The starting design is a 63-residue minibinder whose two helices and connecting loop lie against a maleylpyruvate isomerase family mycothiol-dependent enzyme from Actinomycetes.

Target sequence: MNNRWADEGEAVTDDVWAIVHAERAALIDDLARLEDDQWLKPSLCDGWTVHDVLAHLVDTARTTRLGFVKDLALARFDFDRQNTRGVERERRSTPRETLERFRQVASRTSTPPAPRDSRLVEEIVHGEDIRRPLGLTRAYPAQAVVRSLRLQTRTPVSFGGAKELATRIRLAATDADLTIGTGPEVDGPALSLLLAVMGRRVALDDLHGPGVATLAEGA

Starting binder: MTEEAKEVFAELREIAIDFLINLLFPEDPDDDEEQDKYWERQDSMFKKVKSVIKKYDEIKEKE

A model of the two together, with the target as the first chain:
């Protein structure tokens, strides 16, 4: 007889953490090769260096459901303040020390109380926040990029998403069977669409179509 | 403590409880409609807390 609760548990189990752990490992390998001045370079996250983005990734890898609620309350329910406090907490005096901390937490499956695919978004987008300014490239799993874009275009702007923007433009990936939203079209690589809807303006260089102006205003 | 301040603290306590109870709801809903309901619940909770924080800030400015 089919066990419904066991089947539902198996259906929910997927490759999110396998993907996240692979992305963390790849980022560690890239960062282990950096020279000191590269750590000071601005990331795609406004106001954060490459080192600061790594500190944020350490913070989020250590985050638990209860710890998230506590930290959010201490930040007066301001997500930007919470993130800044997390960076300050996890940033070590040298980038090498922060990288070693990231190695120590890389296998964790702790998570804030958020949709599971938000962990894919976290690793992919912040991976690009580090890699693009440094001229490094990575081929992320195509389905992870698609899942990230689907999640972010359903996430309200007040929670860091692009749901409202997707009602004003139509996103069409050139490298995946993916079309999202309504309005003037924006086409390009799914990764560039993801970065652009999350405000990373350099990704607009990869995008084309009548909707690009609208996307640039929303970024 | 003024009556205004007591009301704000009571509201903050209720909000803390609401956030803890929120941890019981799934973050990975089965379909698009349930995902929209999830975000509506988050939005409602955050609007309430922002309102209470505004009241607290107004009390603090009087001091």
């Amino acid at each position: 007889m089919n066990n419904r609760w066991a089947d539902e548990g198996e259906a929910v189990t997927d490759d999110v953490w396998a993907i996240v752990h692979a992305e963390r490992a790849a980022l560690i390998d890239d960062l282990a090769r950096l020279e000191d001045d590269q750590w000071l370079k601005p990331s795609l996250c406004d106001g954060w260096t490459v080192h600061d983005v790594l500190a944020h990734l350490v913070d989020t890898a250590r985050t638990t459901r209860l710890g998230f609620v506590k930290d959010l309350a201490l930040a007066r329910f301001d997500f930007d303040r919470q993130n800044t406090r997390g960076v300050e907490r996890e940033r070590r005096s040298t980038p090498r020390e922060t990288l070693e901390r990231f190695r120590q937490v890389a296998s964790r499956t702790s998570t804030p109380p958020a949709p599971r695919d938000s962990r894919l978004v976290e690793e992919i987008v912040h991976g690009e926040d580090i890699r693009r300014p440094l001229g490094l490239t990575r081929a992320y799993p195509a389905q992870a990029v698609v899942r990230s874009l689907r999640l972010q275009t359903r996430t309200p702007v007040s929670f860091g998403g692009a749901k409202e923007l997707a009602t004003r433009i139509r996103l069409a990936a050139t490298d995946a069977d993916l079309t999202i939203g309504t309005g003037p079209e924006v086409d390009g690589p799914a990764l560039s669409l993801l970065l652009a809807v999350m405000g990373r303006r350099v990704a607009l260089d990869d995008l084309h179509g009548p909707g690009v102006a609208t996307l640039a205003e929303g970024a | 403590m003024t009556e205004e301040a007591k009301e704000v603290f009571a509201e903050l306590r209720e909000i803390a409880i609401d956030f803890l109870i929120n941890l019981l709801f799934p973050e990975d809903p089965d379909d698009d409609e349930e995902q929209d309901k999830y975000w509506e619940r988050q939005d409602s909770m955050f609007k309430k807390v922002k309102s209470v924080i505004k009241k607290y800030d107004e009390i603090k400015e009087k001091e």

Binder Phe19, Val49 and Ile53 gather around target Phe77, which sits in a loop, while binder Leu23 rests on the target helix carrying Arg65, Leu66 and Val69. Binder Trp39 lies against target Pro115, Thr155, Pro156 and Phe159, and acidic binder residues pair with target arginines and a lysine. Nothing here has been measured: every structure and outcome is a computational prediction.

## Step 1: positions 35 and 39

Changing glutamine 35 to valine and tryptophan 39 to leucine, both in the binder's second helix, gives a design that outperforms the start in silico. Val35 gives up the glutamine's contact with target Arg154 and only grazes target Pro115 and Leu151. Leu39 keeps target Pro115 and Pro156 but no longer reaches Thr155 or Phe159.

On the binder's first helix, Ala16 and Leu20 now meet target Phe77 and Leu20 also meets target Val69, while Leu23 leaves target Arg65 and Leu66. Removing bulk may let the binder settle differently, though this step cannot separate the two substitutions. The pair becomes the parent sequence, the running best on which further substitutions are made.

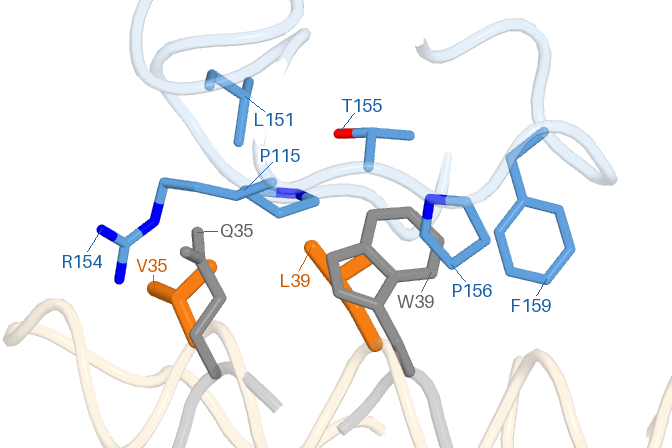
Tryptophan 39 to leucine and glutamine 35 to valine, with old side chains gray, new ones orange, and target residues including Pro115, Arg154 and Pro156 blue. Dashes in these pictures mark polar contacts in a single prediction; a bond that most other predictions lack is treated as absent in the text.

## Step 2: position 38

Predicted affinity increases on changing tyrosine 38 to tryptophan in the second helix. In the parent sequence the tyrosine only brushes target Pro113, whereas the tryptophan lies along target Pro113, Ala114 and Pro115. Proline rings make good partners for an aromatic face, so the broader indole probably covers this nonpolar loop more fully. Trp38 is carried forward.

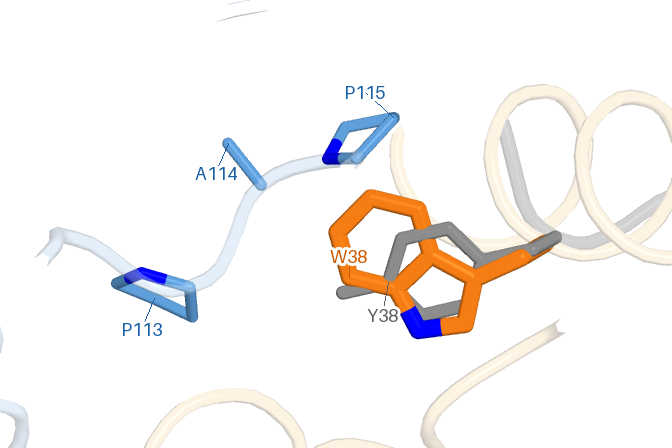
Tyrosine 38 to tryptophan beside target Pro113, Ala114 and Pro115.

## Step 3: position 40

Glutamate 40 to asparagine, in the second helix, is predicted to be tolerated, with no real gain. A salt bridge to target Lys163 becomes a hydrogen bond to the same residue, suggesting that a neutral polar partner serves about as well here. The parent sequence keeps Glu40.

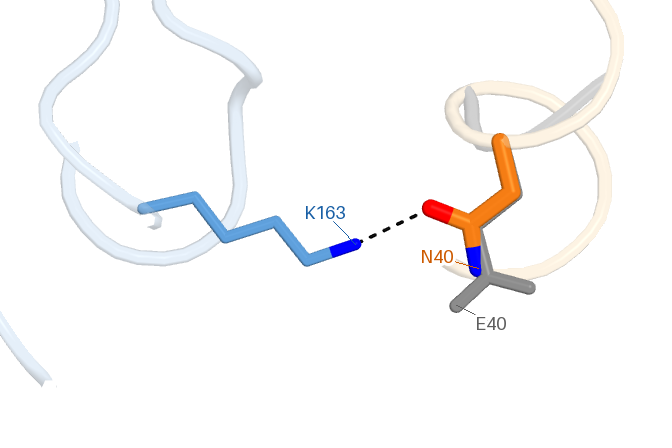
Glutamate 40 to asparagine next to target Lys163.

## Step 4: position 11

Switching glutamate 11 to lysine in the first helix leaves predicted affinity essentially unchanged. Neither side chain has a lasting contact with the target, which likely explains why even a charge reversal matters so little. The substitution is not kept.

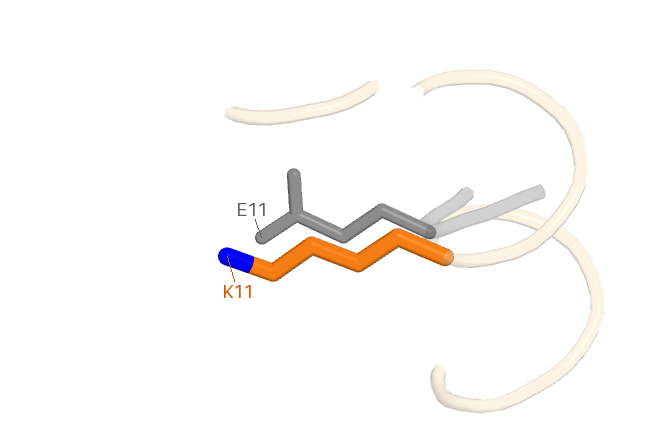
Glutamate 11 to lysine, with no target residue near enough to draw.

## Step 5: positions 30 and 39

Aspartate 30 to alanine in the loop, together with leucine 39 to phenylalanine, is far inferior by the score. Ala30 touches target Trp5, where the aspartate had no consistent partner. Phe39 retains the leucine's contacts and adds target Thr155 and Phe159.

Although further contacts appear elsewhere, binder Ala16 leaves target Phe77, binder Leu23 leaves target Pro113, and binder Asp32 loses its salt bridge to target Arg154. The local gains may come at the expense of the overall fit, but either substitution could be responsible. Both are dropped.

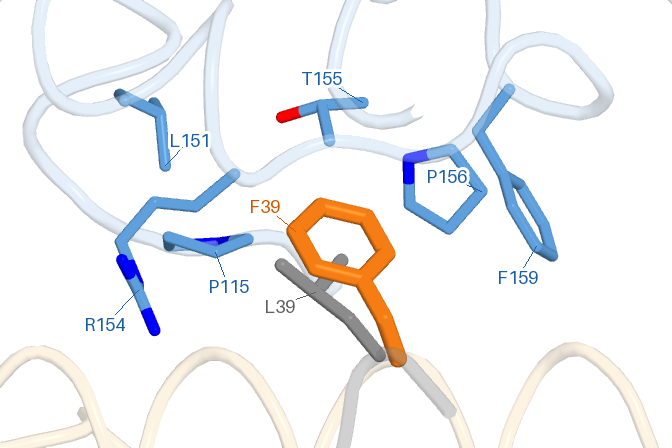
Leucine 39 to phenylalanine among target residues including Pro115, Thr155, Pro156 and Phe159.

## Step 6: position 20

Changing leucine 20 to threonine in the first helix is predicted to be strongly damaging. The leucine spans target Val69 and Phe77, but the threonine reaches only Val69, and binder Ala16 also loses target Phe77. A shorter, partly polar side chain seems a poor cover for this hydrophobic patch. Leu20 stays.

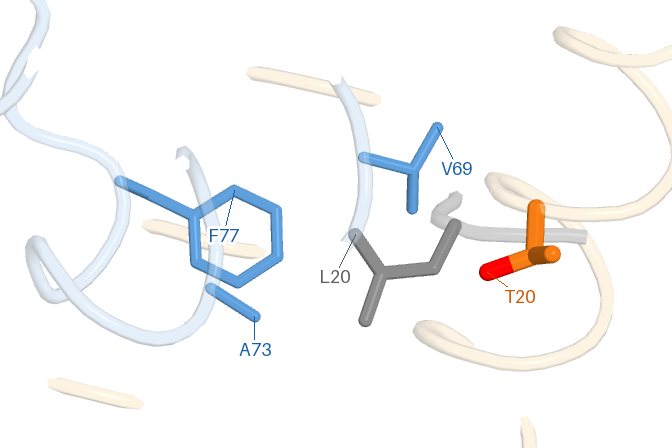
Leucine 20 to threonine with target Val69, Ala73 and Phe77.

## Step 7: position 32

Aspartate 32 to glutamate, in the second helix, performs on a par with the parent sequence in silico. Both residues lie against target Arg154, form a salt bridge with it and hydrogen bond to it through their backbone. The flexible arginine can presumably accommodate either length of acid. Asp32 is retained.

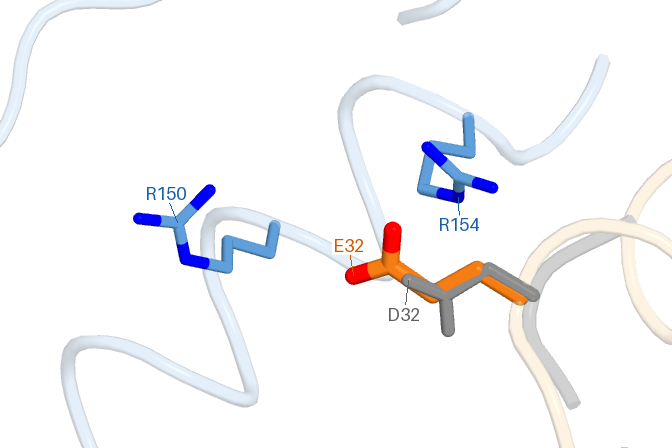
Aspartate 32 to glutamate near target Arg150 and Arg154.

## Step 8: positions 43 and 53

With aspartate 43 to alanine and isoleucine 53 to leucine, both in the second helix, the design is much less likely to bind, by the model. Asp43 hydrogen bonds to target Ser158 and rests against target Pro156 and Phe159, all of which the alanine merely skims. Any relief from removing a negative charge near target Glu164 does not rescue the pair.

Leu53 keeps the isoleucine's contacts with target Arg76 and Phe77. However, binder Ala16 and Leu20 lose that phenylalanine, and binder Lys50 loses its hydrogen bond to its backbone. The larger local change is at position 43, but its effect is not isolated. Neither substitution is kept.

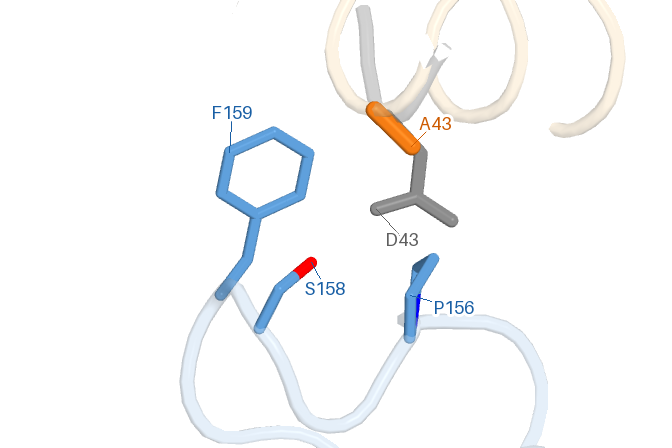
Aspartate 43 to alanine facing target Pro156, Ser158 and Phe159.

## Step 9: position 50

Lysine 50 to methionine, in the second helix, is predicted to be neutral. The methionine still leans on target Phe77 but lacks the lysine's hydrogen bond to that residue's backbone. This suggests the bond is dispensable when a long side chain maintains the nonpolar contact. The parent sequence is unchanged.

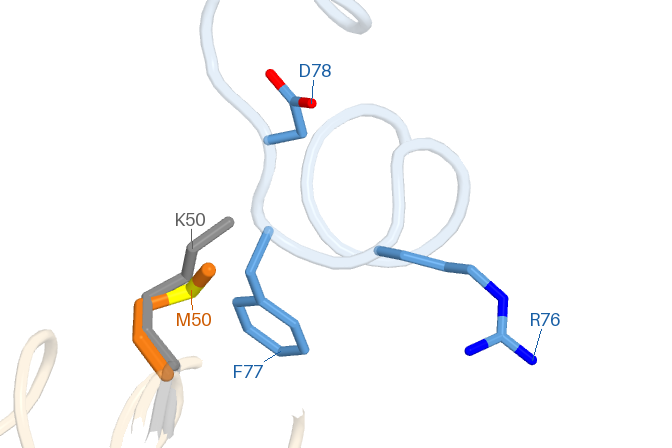
Lysine 50 to methionine alongside target Arg76, Phe77 and Asp78.

## Step 10: position 20

Predicted affinity decreases sharply with leucine 20 to histidine. The leucine's contacts with target Val69 and Phe77 disappear, and the histidine finds no stable replacement. Binder Phe19 picks up target Val69, but binder Ala16, Leu24 and Pro26 lose target Phe77, Leu66 and Arg65, respectively. Like the threonine result, this points to a need for a sizeable nonpolar side chain, and Leu20 remains.

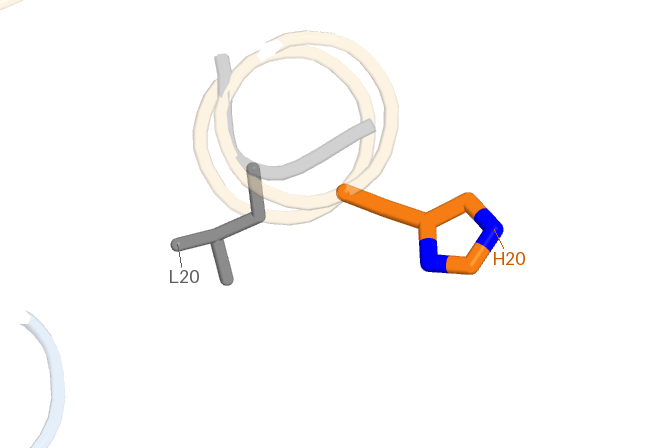
Leucine 20 to histidine, with the old binder overlaid on the new pose and no target residue close enough to draw.

## Step 11: position 35

Changing valine 35 to glutamine, which restores the starting residue, is predicted to be advantageous. The glutamine preserves the valine's contact with target Pro115 and adds a hydrogen bond to target Arg154. In the binder's loop, Asp28 gains hydrogen bonds and close contact with target Arg116, although binder Trp38 loses target Pro113 and Ala114, and binder Leu39 loses target Pro156.

Glutamine's reach and polar tip plausibly suit a site between a proline and an arginine, and it is generally more comfortable in a helix than valine. The result also hints that Leu39 drove the gain in step 1, though the background now differs. Gln35 joins Trp38 and Leu39 in the parent sequence.

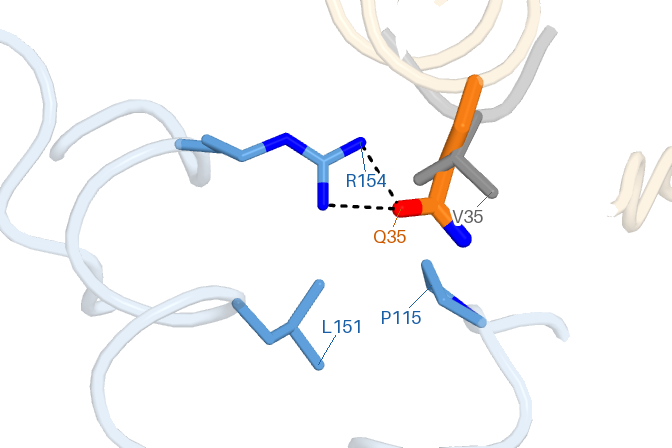
Valine 35 to glutamine with target Pro115, Leu151 and Arg154.

## Step 12: position 24

Leucine 24 to glutamate, late in the first helix, underperforms badly in silico. The leucine nestles against target Arg65, Leu66 and Val69 and hydrogen bonds to the arginine through its backbone. The glutamate makes only glancing contact with that arginine, despite the complementary charge.

Binder Phe19 and Trp38 gain contacts, but Ala16 and Leu20 come away from the target's hydrophobic patch. A carboxylate is probably costly on such a nonpolar surface, even with an arginine nearby. Leu24 is retained.

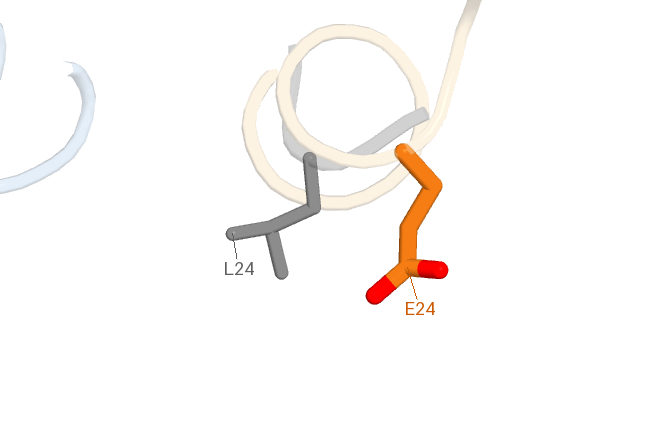
Leucine 24 to glutamate, with the old binder superimposed on the new pose and no target residue within drawing range.

## Step 13: position 39

Leucine 39 to phenylalanine, this time alone, is markedly inferior by the score. The leucine touches just target Pro115, while the ring also reaches target Leu151, Thr155 and Pro156. Some contacts are gained elsewhere too, yet binder Ala16 and Leu20 lose target Phe77, and binder Leu24 loses target Val69.

Here the predicted damage belongs to the phenylalanine. A reasonable inference is that its bulk shifts the binder and loosens the seating of the first helix, so a residue can touch more of the target while the whole design fits less well. Leu39 stays.

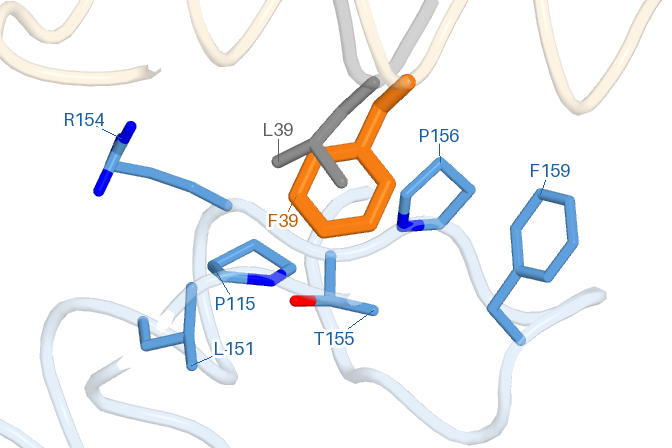
Leucine 39 to phenylalanine amid target residues including Pro115, Leu151, Thr155 and Pro156.

## Step 14: position 46

By the model, phenylalanine 46 to tyrosine in the second helix leaves the design about as likely to bind. The ring keeps its contacts with target Phe77, Phe79, Ser158 and Phe159, and the hydroxyl adds a hydrogen bond to the backbone of target Phe77. That bond may only repay the cost of taking the hydroxyl out of water. The parent sequence keeps Phe46.

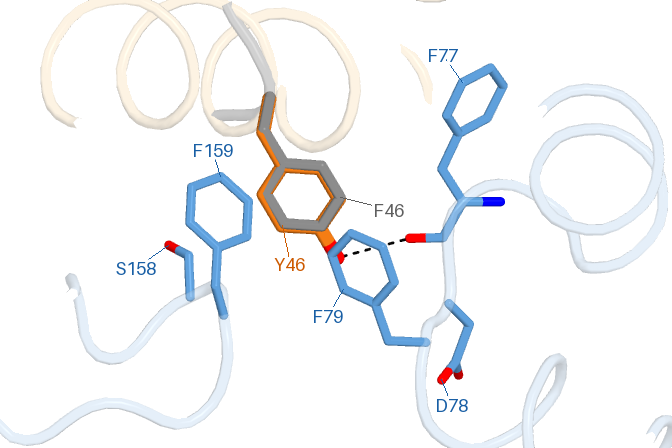
Phenylalanine 46 to tyrosine with target Phe77, Asp78, Phe79, Ser158 and Phe159.

## Step 15: positions 39 and 49

Combining leucine 39 to isoleucine with valine 49 to alanine, both in the second helix, causes a large decrease in predicted affinity. The local contacts do not explain it: Ile39 keeps target Pro115 and adds Pro156, and Ala49 still touches target Phe77.

The first helix does rearrange its contacts, with binder Phe19 and Leu23 gaining some while Ala16 and Leu20 lose theirs. Altered branching at 39 or lost volume at 49 could be behind that shift. Both substitutions are discarded.

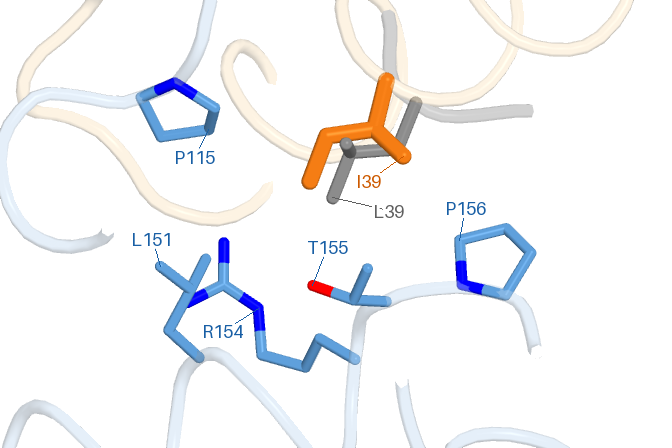
Leucine 39 to isoleucine near target residues including Pro115 and Pro156.

## Step 16: position 46

Phenylalanine 46 to histidine is predicted to be severely damaging. The histidine hydrogen bonds to the backbone of target Phe77, while binder Lys50 loses its own bond there. Of the phenylalanine's snug contacts with target Phe77, Phe79, Ser158 and Phe159, only Phe79 remains. Since tyrosine makes a similar bond and is tolerated, the likely problem is the smaller, more polar ring in an aromatic cluster. Phe46 is kept.

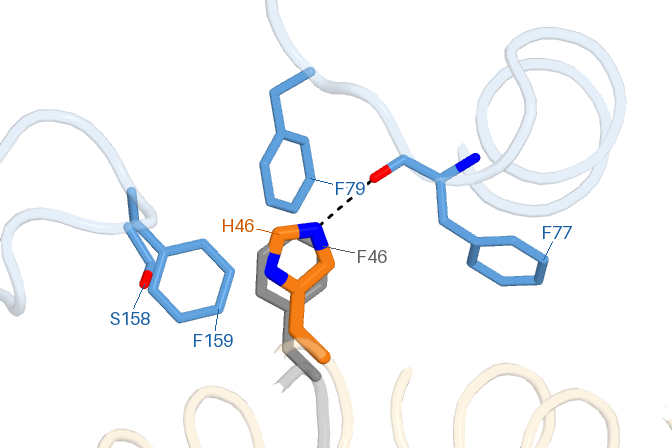
Phenylalanine 46 to histidine among target Phe77, Phe79, Ser158 and Phe159.

## Step 17: position 26

Proline 26 to serine, in the binder's loop, is roughly equivalent by the score. The proline's contacts with target Arg65 and Pro113 give way to a hydrogen bond from the serine's backbone to that arginine. Binder Leu23 gains a similar bond, while binder Leu24 loses target Val69 and binder Asp28 loses part of its hold on target Arg116. Gains and losses appear to cancel, and Pro26 stays.

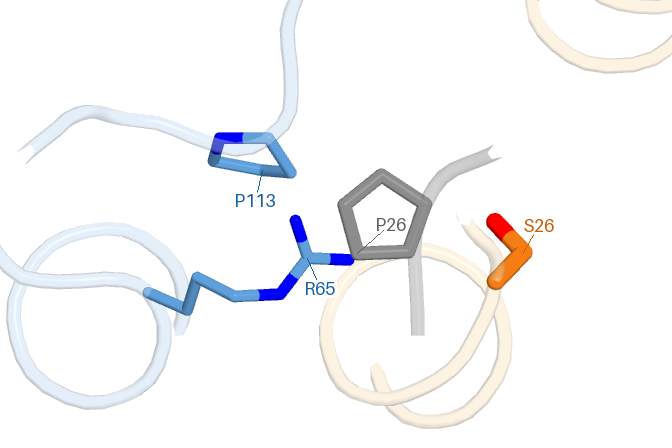
Proline 26 to serine beside target Arg65 and Pro113.

## Step 18: positions 23 and 39

Leucine 23 to aspartate in the first helix, with leucine 39 to asparagine in the second, underperforms by a wide margin in silico. In the parent sequence, Leu23 covers target Val69 and Pro113, and Leu39 covers target Pro115. The variant cannot be placed reliably on the target, so its contacts cannot be read. Making both hydrophobic sites polar is a plausible cause, with each one's share unknown. Neither substitution is carried forward.

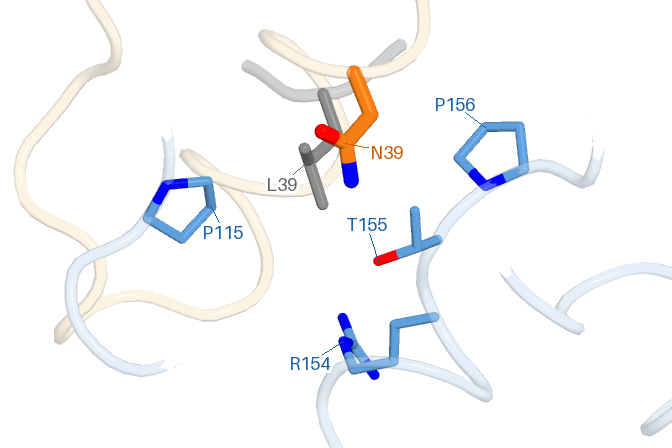
Leucine 39 to asparagine with target Pro115, Arg154, Thr155 and Pro156.

## The resulting design and what the target favors

The best design is the parent sequence from step 11: MTEEAKEVFAELREIAIDFLINLLFPEDPDDDEEQDKWLERQDSMFKKVKSVIKKYDEIKEKE

It differs from the start only by tyrosine 38 to tryptophan and tryptophan 39 to leucine, yet it is far superior by the score, and its interface is predicted with confidence.

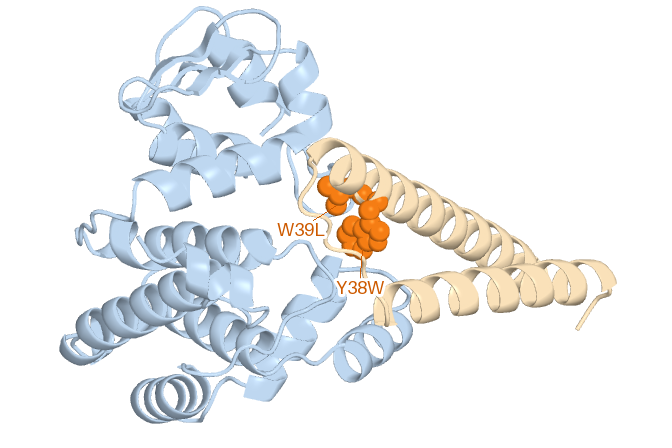
The final complex, with the target pale blue, the binder pale orange and the side chains that differ from the start as orange spheres.

The predictions favor a hydrophobic first-helix face, made of binder Ala16, Phe19, Leu20, Leu23 and Leu24, seated over target Leu66, Val69 and Phe77. The leucines at 20 and 24 have the most direct support. On the second helix, they favor tryptophan at 38 and leucine at 39 against target Pro115, glutamine at 35 reaching target Arg154, and phenylalanine or tyrosine at 46 among the target's phenylalanines.

Around this core, acidic binder residues pair with target Arg76, Arg116 and Arg154, and binder positions 26, 32, 40 and 50 each tolerate the alternative tried. Binder Leu23, Asp30, Asp43, Val49 and Ile53 are prudent to keep, though the evidence comes only from paired substitutions. The predictions argue against polar or charged replacements at 20 and 24, histidine at 46 and phenylalanine at 39, and more broadly against gaining local contacts at the cost of the first helix's fit on target Val69 and Phe77.